# A nanobody against the Clp protease adaptor ClpS

The surface covered in this study lies on ClpS, the ATP-dependent Clp protease adaptor of a Bacteroidota bacterium. It consists mainly of a short stretch of strand, a loop bearing acidic and aromatic side chains, and two helical segments with further aromatic rings.

Target sequence: MNADYINNPKMDEASSKRGGLNKFLILHNDDFHTFDYVVDALVEVCNHDSAQAEQCAYIAHYKGKCDIKKGRFDKLNVMKQELLEKELIVTIE

Starting nanobody (VHH): QVQLVESGGGSVQAGGSLRLSCAASGRTEGFLYMAWFRQAPGKERENVAVIDWVGGGPYYAESVKGRFTISRDNAKNTVYLQMNSLKPEDTAVYYCAASTAWGSDGRRLEDYQYWGQGTQVTVSS

A model of the two together, with the target as the first chain:
């Protein structure tokens, strides 16, 4: 095992080149939740700061959906399950 | 803890003007729209004007276009409705409302979670 690929932001790019590991966690809007509820969920589950979470929520509000995280499927799936428990509509694509 | 307090209502002769104010207090982050609605006796509450937080142009009901202007004072957390060329059919209780409904367009009564107590506007002929 090569020690140069863990916990490095550039390792995600290298992993992408070697295996196509880039997936996207997608938040879809609904006509059900409040803006604040969505922002708080993104901060809590996806470790977004407030500004990033607000921007994602605005994009989904006006455009219907927003890419909220990029990464490996297994990491995104944990976030997806947590967001589904909060009754948000999320997909991995 | 959100409170919306309207002011500026009253009686005026047809052709006159009034300016309504709506002061918002409490936790207002997350508002997507603020709006004025009105309800005349025996009629359903109807949307009059809507202001969008991110700079989409305001919306006006057809019956008030060109006569009413909605605006906001960012520093005072206050929304205004300037009502010009008033007609007797503008007589109603006017309500300020705020929406946090993510994914909505801010035009339906059901989009609004916070409401003021209302202020009476009476236009005599």
């Amino acid at each position: 095992m090569n020690a140069d690929y863990i916990n490095n932001p550039k390792m995600d790019e290298a992993s992408s080149k070697r295996g196509g590991l880039n997936k996207f966690l997608i938040l879809h809007n609904d006509d059900f939740h409040t803006f604040d509820y969505v922002v708080d969920a993104l901060v809590e589950v996806c470790n977004h700061d407030s500004a990033q979470a607000e921007q994602c929520a605005y994009i989904a509000h006006y455009k219907g959906k927003c890419d909220i995280k990029k990464g490996r499927f297994d990491k995104l799936n944990v976030m997806k399950q947590e967001l589904l428990e909060k009754e948000l509509i999320v997909t991995i694509e | 803890q959100v409170q919306l307090v309207e002011s500026g209502g009253g009686s005026v002769q047809a052709g006159g003007s009034l300016r309504l104010s709506c002061a918002a207090s409490g936790r207002t982050e997350g508002f997507l729209y603020m709006a004025w609605f009105r309800q005349a006796p025996g009629k359903e509450r109807e949307n009059v004007a809507v202001i969008d937080w991110v700079g989409g142009g305001p919306y006006y009901a057809e019956s008030v276009k060109g006569r009413f202007t909605i605006s906001r004072d960012n520093a005072k957390n206050t929304v205004y409705l300037q009502m010009n060329s008033l007609k007797p059919e503008d007589t109603a209780v006017y309500y300020c409302a705020a929406s946090t409904a993510w994914g909505s367009d801010g035009r339906r009564l059901e989009d609004y979670q916070y409401w003021g107590q209302g202020t009476q506007v009476t236009v005599s002929s």

All structures and binding effects described here come from computation rather than experiment. Residues are numbered sequentially along each chain, not by an antibody scheme. Each candidate is compared with its parent, the best design up to that point. The starting nanobody has no reliably predicted position on the target.

## Gly30Asp, Gly103Leu and Ser104Arg

The first candidate combines Gly30Asp in CDR1 with Gly103Leu and Ser104Arg in CDR3, and is predicted to bind worse. It gains two charges and gives up two flexible glycines. Neither it nor the parent docks convincingly, so contacts cannot explain the result or single out a mutation.

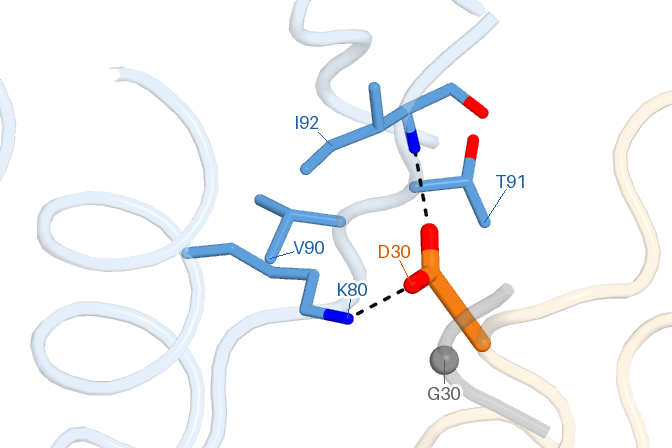
Gly30Asp, with the old binder laid onto the new pose, showing the old residue in gray, the new one in orange, and target Lys80, Val90, Thr91 and Ile92 in blue. Throughout, dashed lines are the polar contacts of just the one model drawn; the text follows the consensus of the predictions, so the two can differ.

## Asp52Ser

With Asp52Ser in CDR2, predicted affinity is lower. A carboxylate gives way to a shorter, neutral hydroxyl, but the placement remains too uncertain to suggest a reason. The starting design stays the parent.

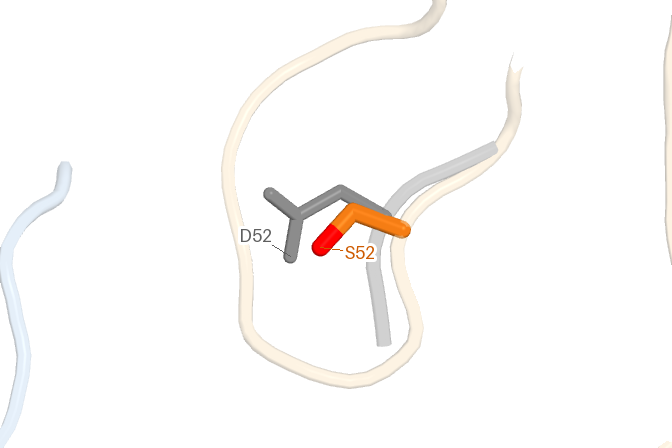
Asp52Ser, with the old binder laid onto the new pose and no target residue near enough to draw.

## Gly55Leu

Gly55Leu, also in CDR2, is superior by the score. The nanobody now takes a well-defined position, with its new leucine against target Tyr62. Glycine has no side chain to offer an aromatic ring, so the added nonpolar contact plausibly helps settle the loop. The mutation is carried forward.

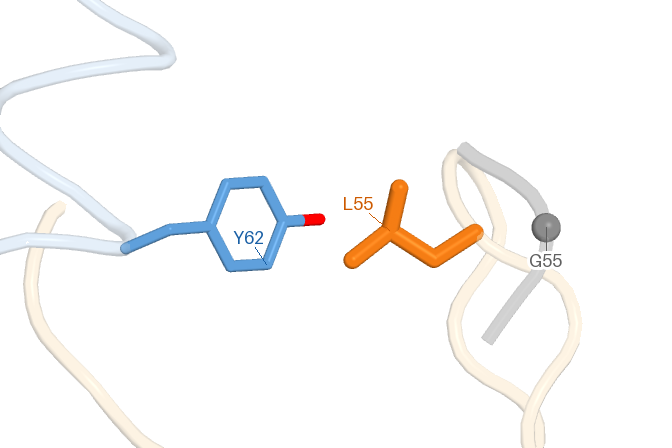
Gly55Leu beside target Tyr62.

## Val54Phe

Next door, Val54Phe is predicted to bind worse. The parent's valine rests against both Tyr58 and Tyr62 of the target, one helical turn apart, whereas phenylalanine keeps only Tyr58. The larger ring probably cannot fit where the compact, branched valine reaches both.

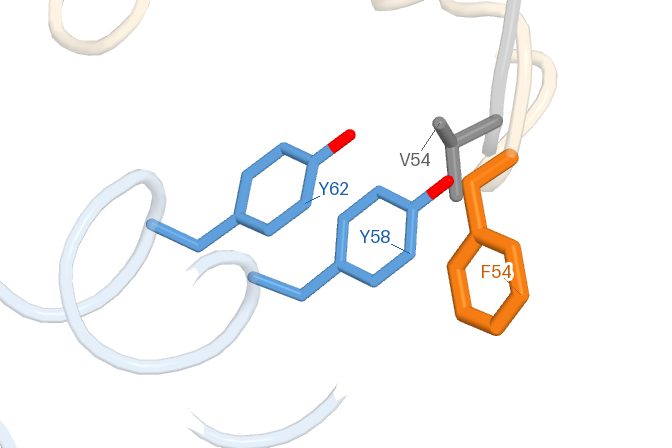
Val54Phe with target Tyr58 and Tyr62.

## Arg27His

Arg27His in CDR1 leaves predicted affinity about the same. Arginine forms a salt bridge with target Asp36, and histidine replaces it with a hydrogen bond to the same residue. A polar partner seems sufficient here, but with no gain the parent keeps arginine.

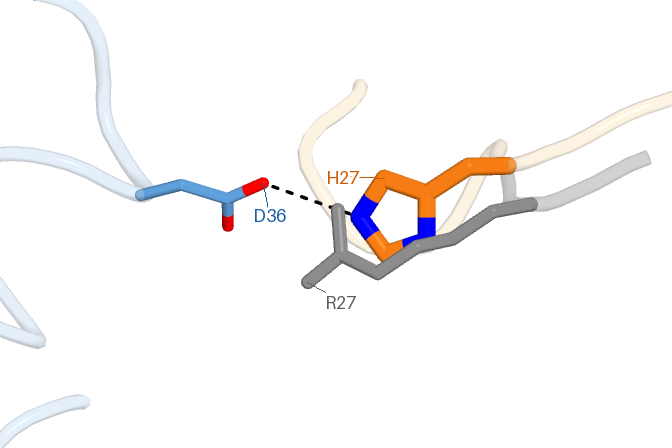
Arg27His with target Asp36.

## Val54Ala

The Val54Ala candidate is inferior by the score. Alanine only grazes target Tyr58 and Tyr62, against which valine fits snugly. Together with the phenylalanine result, this suggests a site that selects for size, and valine stays.

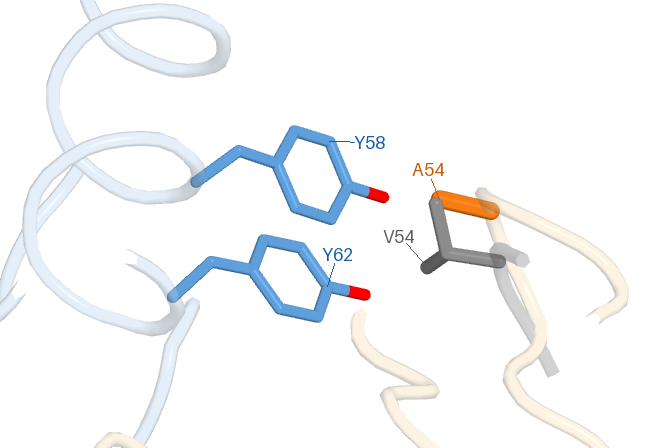
Val54Ala with target Tyr58 and Tyr62.

## Ala101Leu

Predicted affinity is much higher with Ala101Leu in CDR3. Alanine makes only glancing contact with target His33 and His61, while leucine lies against Asp31 and Phe32 in the target's loop. The neighboring binder Trp102 also gains contact with target His28 and loses it with Thr34.

Leucine's longer hydrocarbon side chain suits a phenyl ring and can cover surface beyond alanine's reach. That probably accounts for the gain, perhaps helped by the altered seating of the tryptophan. This candidate becomes the parent.

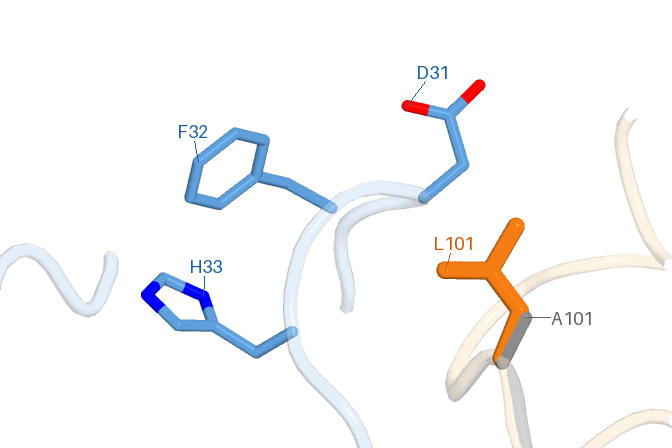
Ala101Leu with target Asp31, Phe32 and His33.

## Gly103Ala

Gly103Ala in CDR3 is predicted to bind far worse. The glycine backbone hydrogen-bonds to target His61; alanine instead bonds to the backbone of target Asp30 and presses against Asp30 and Asp31. Binder Trp102 picks up a backbone hydrogen bond to His61, and binder Arg108 loses its salt bridge with Asp31. One methyl group appears to rearrange the loop, at a cost the new contacts do not repay.

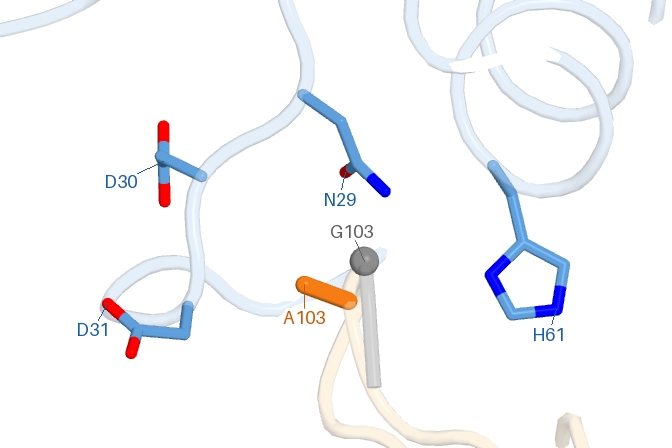
Gly103Ala with target Asn29, Asp30, Asp31 and His61.

## Leu55Val, Thr100Asn and Ser104Tyr

Together, Leu55Val, Thr100Asn and Ser104Tyr are far inferior by the score. In the parent, Leu55 lies on target Tyr62, Thr100 shares a backbone hydrogen bond with target Phe35, and Ser104 brushes target Asp30 and His61. The candidate can no longer be placed reliably. A shortened CDR2 contact or crowding in CDR3 could be responsible, but the effects cannot be separated, and all three mutations are dropped.

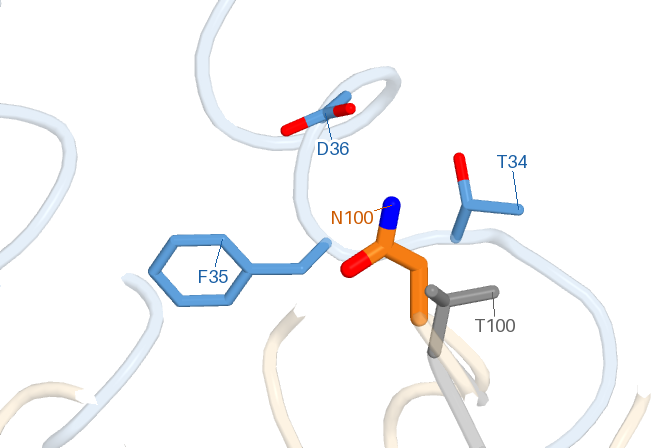
Thr100Asn with target Thr34, Phe35 and Asp36.

## Ser104Asn

With Ser104Asn alone, predicted affinity is much lower. Serine lightly touches target Asp30 and His61, and asparagine is just as marginal against Asp31 and His61, so the local contacts explain little. Farther away, binder Leu32 loses contact with target His61, and binder Val54 with target Tyr62. The larger side chain may shift how the whole nanobody sits.

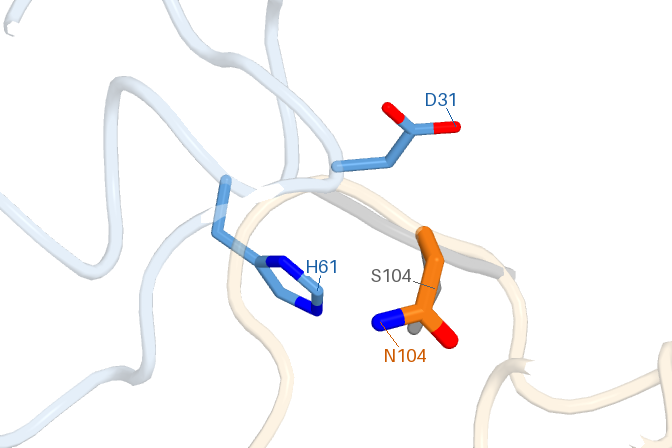
Ser104Asn with target Asp31 and His61.

## Glu29Ser, Phe31Leu and Thr100Ala

A candidate carrying Glu29Ser and Phe31Leu in CDR1 and Thr100Ala in CDR3 is predicted to bind better. Binder Glu29 skims target Asp36, whereas serine has no lasting contact. Binder position 31 makes no consistent contact before or after. At position 100, alanine preserves the backbone hydrogen bond with target Phe35, which needs no threonine side chain.

Removing a negative charge near Asp36 might ease repulsion, but no mutation is tested alone and none can take the credit. All three pass into the new parent.

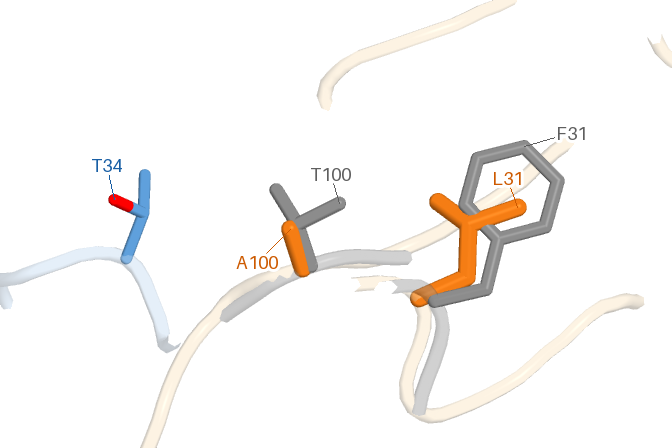
Thr100Ala and Phe31Leu, with target Thr34.

## Leu32Arg

Leu32Arg in CDR1 makes predicted affinity much lower. Leucine nestles against the rings of target Phe35, Tyr58 and His61, and with arginine the complex loses its defined arrangement. A long, charged side chain is probably costly to bury in this aromatic patch, where none of the three offers a countercharge.

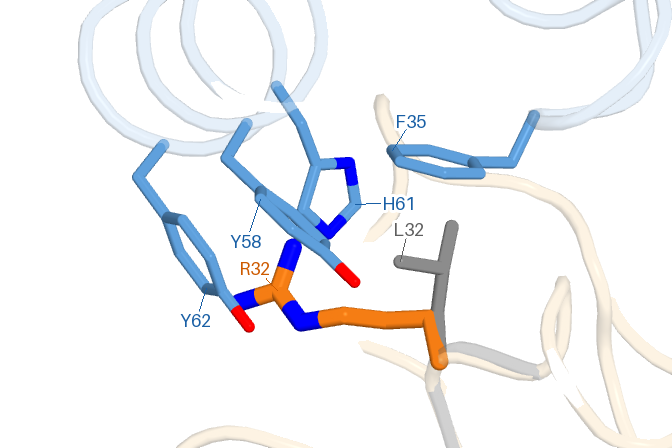
Leu32Arg, laid onto the parent's pose, with target Phe35, Tyr58, His61 and Tyr62.

## Gly103Leu

On its own, Gly103Leu is far inferior by the score. Like alanine, leucine exchanges glycine's hydrogen bond to target His61 for one with the Asp30 backbone, and it lies against target Asn29, Asp30 and Asp31. Meanwhile binder Leu101 and Arg108 lose their hold on Asp31, and binder Trp102 loses target Phe35. Both a small and a large side chain thus disturb the loop, suggesting that its preferred fit requires glycine.

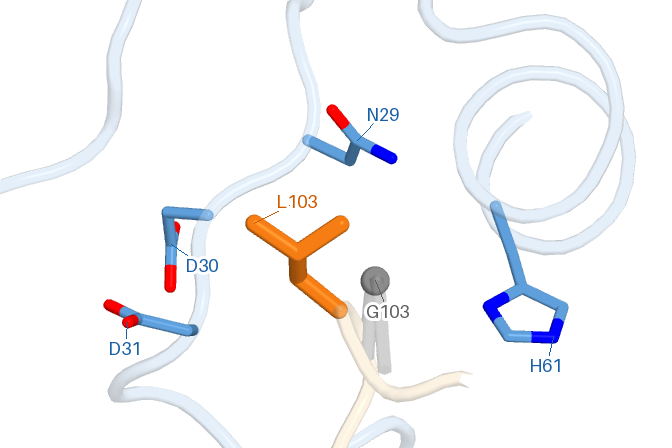
Gly103Leu with target Asn29, Asp30, Asp31 and His61.

## Arg108Ile

Arg108Ile in CDR3 is predicted to bind about as well as the parent, and is not adopted. The salt bridge with target Asp31 disappears, and isoleucine makes no persistent contact in its place. The bridge seems to contribute little, as is common when water competes for the charges. Its loss is therefore unlikely to be the main problem with the Gly103 mutations.

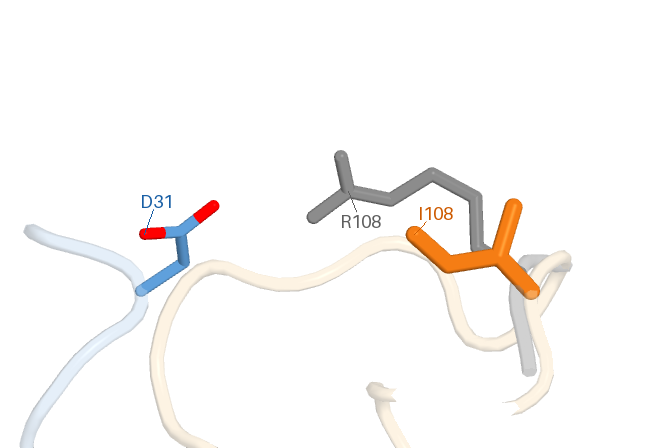
Arg108Ile with target Asp31.

## Trp102Glu

Trp102Glu in CDR3 is predicted to bind far worse. Tryptophan occupies a pocket lined by target Leu27, His28, Asn29, Asp30, Phe35, Val38, Ala57, Ala60 and His61. Its ring NH donates a hydrogen bond to the Ala57 backbone, and its own backbone pairs with that of target His33. With glutamate, no dependable binding mode emerges, presumably because a smaller, charged group can neither fill the pocket nor tolerate burial.

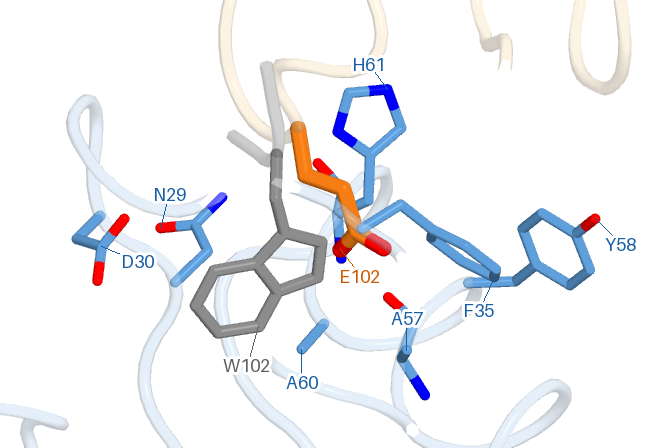
Trp102Glu, laid onto the parent's pose, with target Asn29, Asp30, Phe35, Ala57, Tyr58, Ala60 and His61.

## Trp102Ser

With Trp102Ser, predicted affinity is much lower. Serine keeps the backbone hydrogen bond with target His33 and adds one with target Asp31, while binder Leu101 gains contact with His33. However, the pocket contacts and the bond to target Ala57 are gone. Since serine is neutral, the two substitutions together point to the missing indole ring, beyond any penalty for charge.

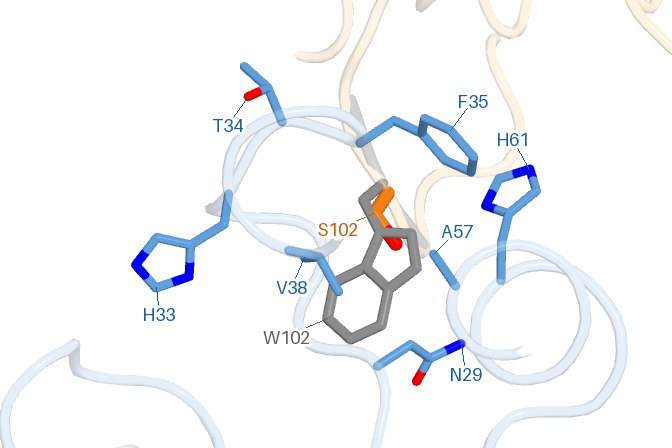
Trp102Ser with target Asn29, His33, Thr34, Phe35, Val38, Ala57 and His61.

## Pro58Thr

Pro58Thr in CDR2 is roughly level with the parent by the score. Neither residue stays in contact with the target, which fits the lack of effect. The parent is retained.

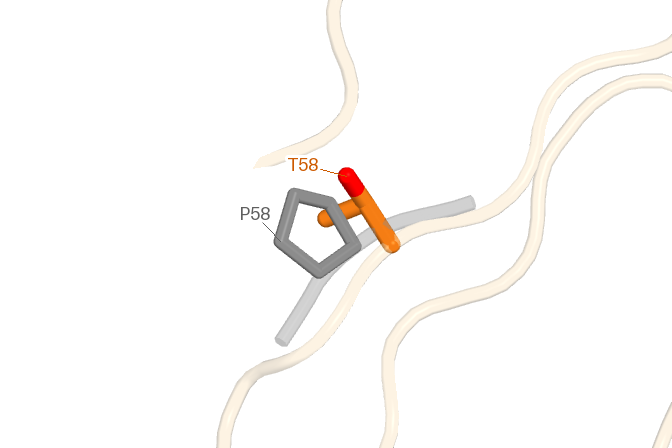
Pro58Thr, with no target residue near enough to draw.

## The resulting design

The best design is the candidate that adds Glu29Ser, Phe31Leu and Thr100Ala to the earlier Gly55Leu and Ala101Leu. It is predicted to bind far better than the starting nanobody, and its interface is modelled with confidence.

Final sequence: QVQLVESGGGSVQAGGSLRLSCAASGRTSGLLYMAWFRQAPGKERENVAVIDWVLGGPYYAESVKGRFTISRDNAKNTVYLQMNSLKPEDTAVYYCAASALWGSDGRRLEDYQYWGQGTQVTVSS

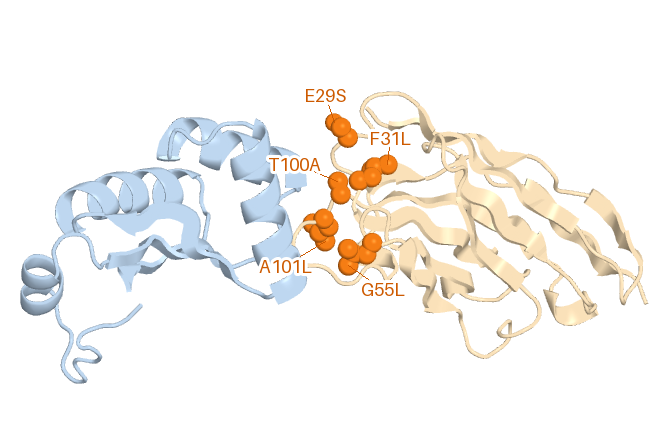
The final complex, with the target in pale blue, the binder in pale orange, and side chains that differ from the start as orange spheres.

## What ClpS asks of a binder

The predictions favor a CDR3 built around Trp102, which fills the pocket between the target's strand, loop and helices. Beside it they favor leucine at 101, covering target Asp31 and Phe32, and glycine at 103, bonding to target His61. Position 100 binds target Phe35 through its backbone, and alanine suffices there.

The target's aromatic helical surface is best matched by medium-sized aliphatic side chains: binder Leu32 against Phe35, Tyr58 and His61, binder Val54 across Tyr58 and Tyr62, and binder Leu55 on Tyr62. Binder Tyr33 and Asp52 add hydrogen bonds to target His61 and Tyr62, respectively, though neither is varied once the pose is established. The salt bridges from binder Arg27 and Arg108 each appear replaceable.

The predictions disfavor trading Trp102 for a small or charged residue, adding a side chain at 103, enlarging Ser104, placing arginine at 32, and making Val54 either bulkier or smaller.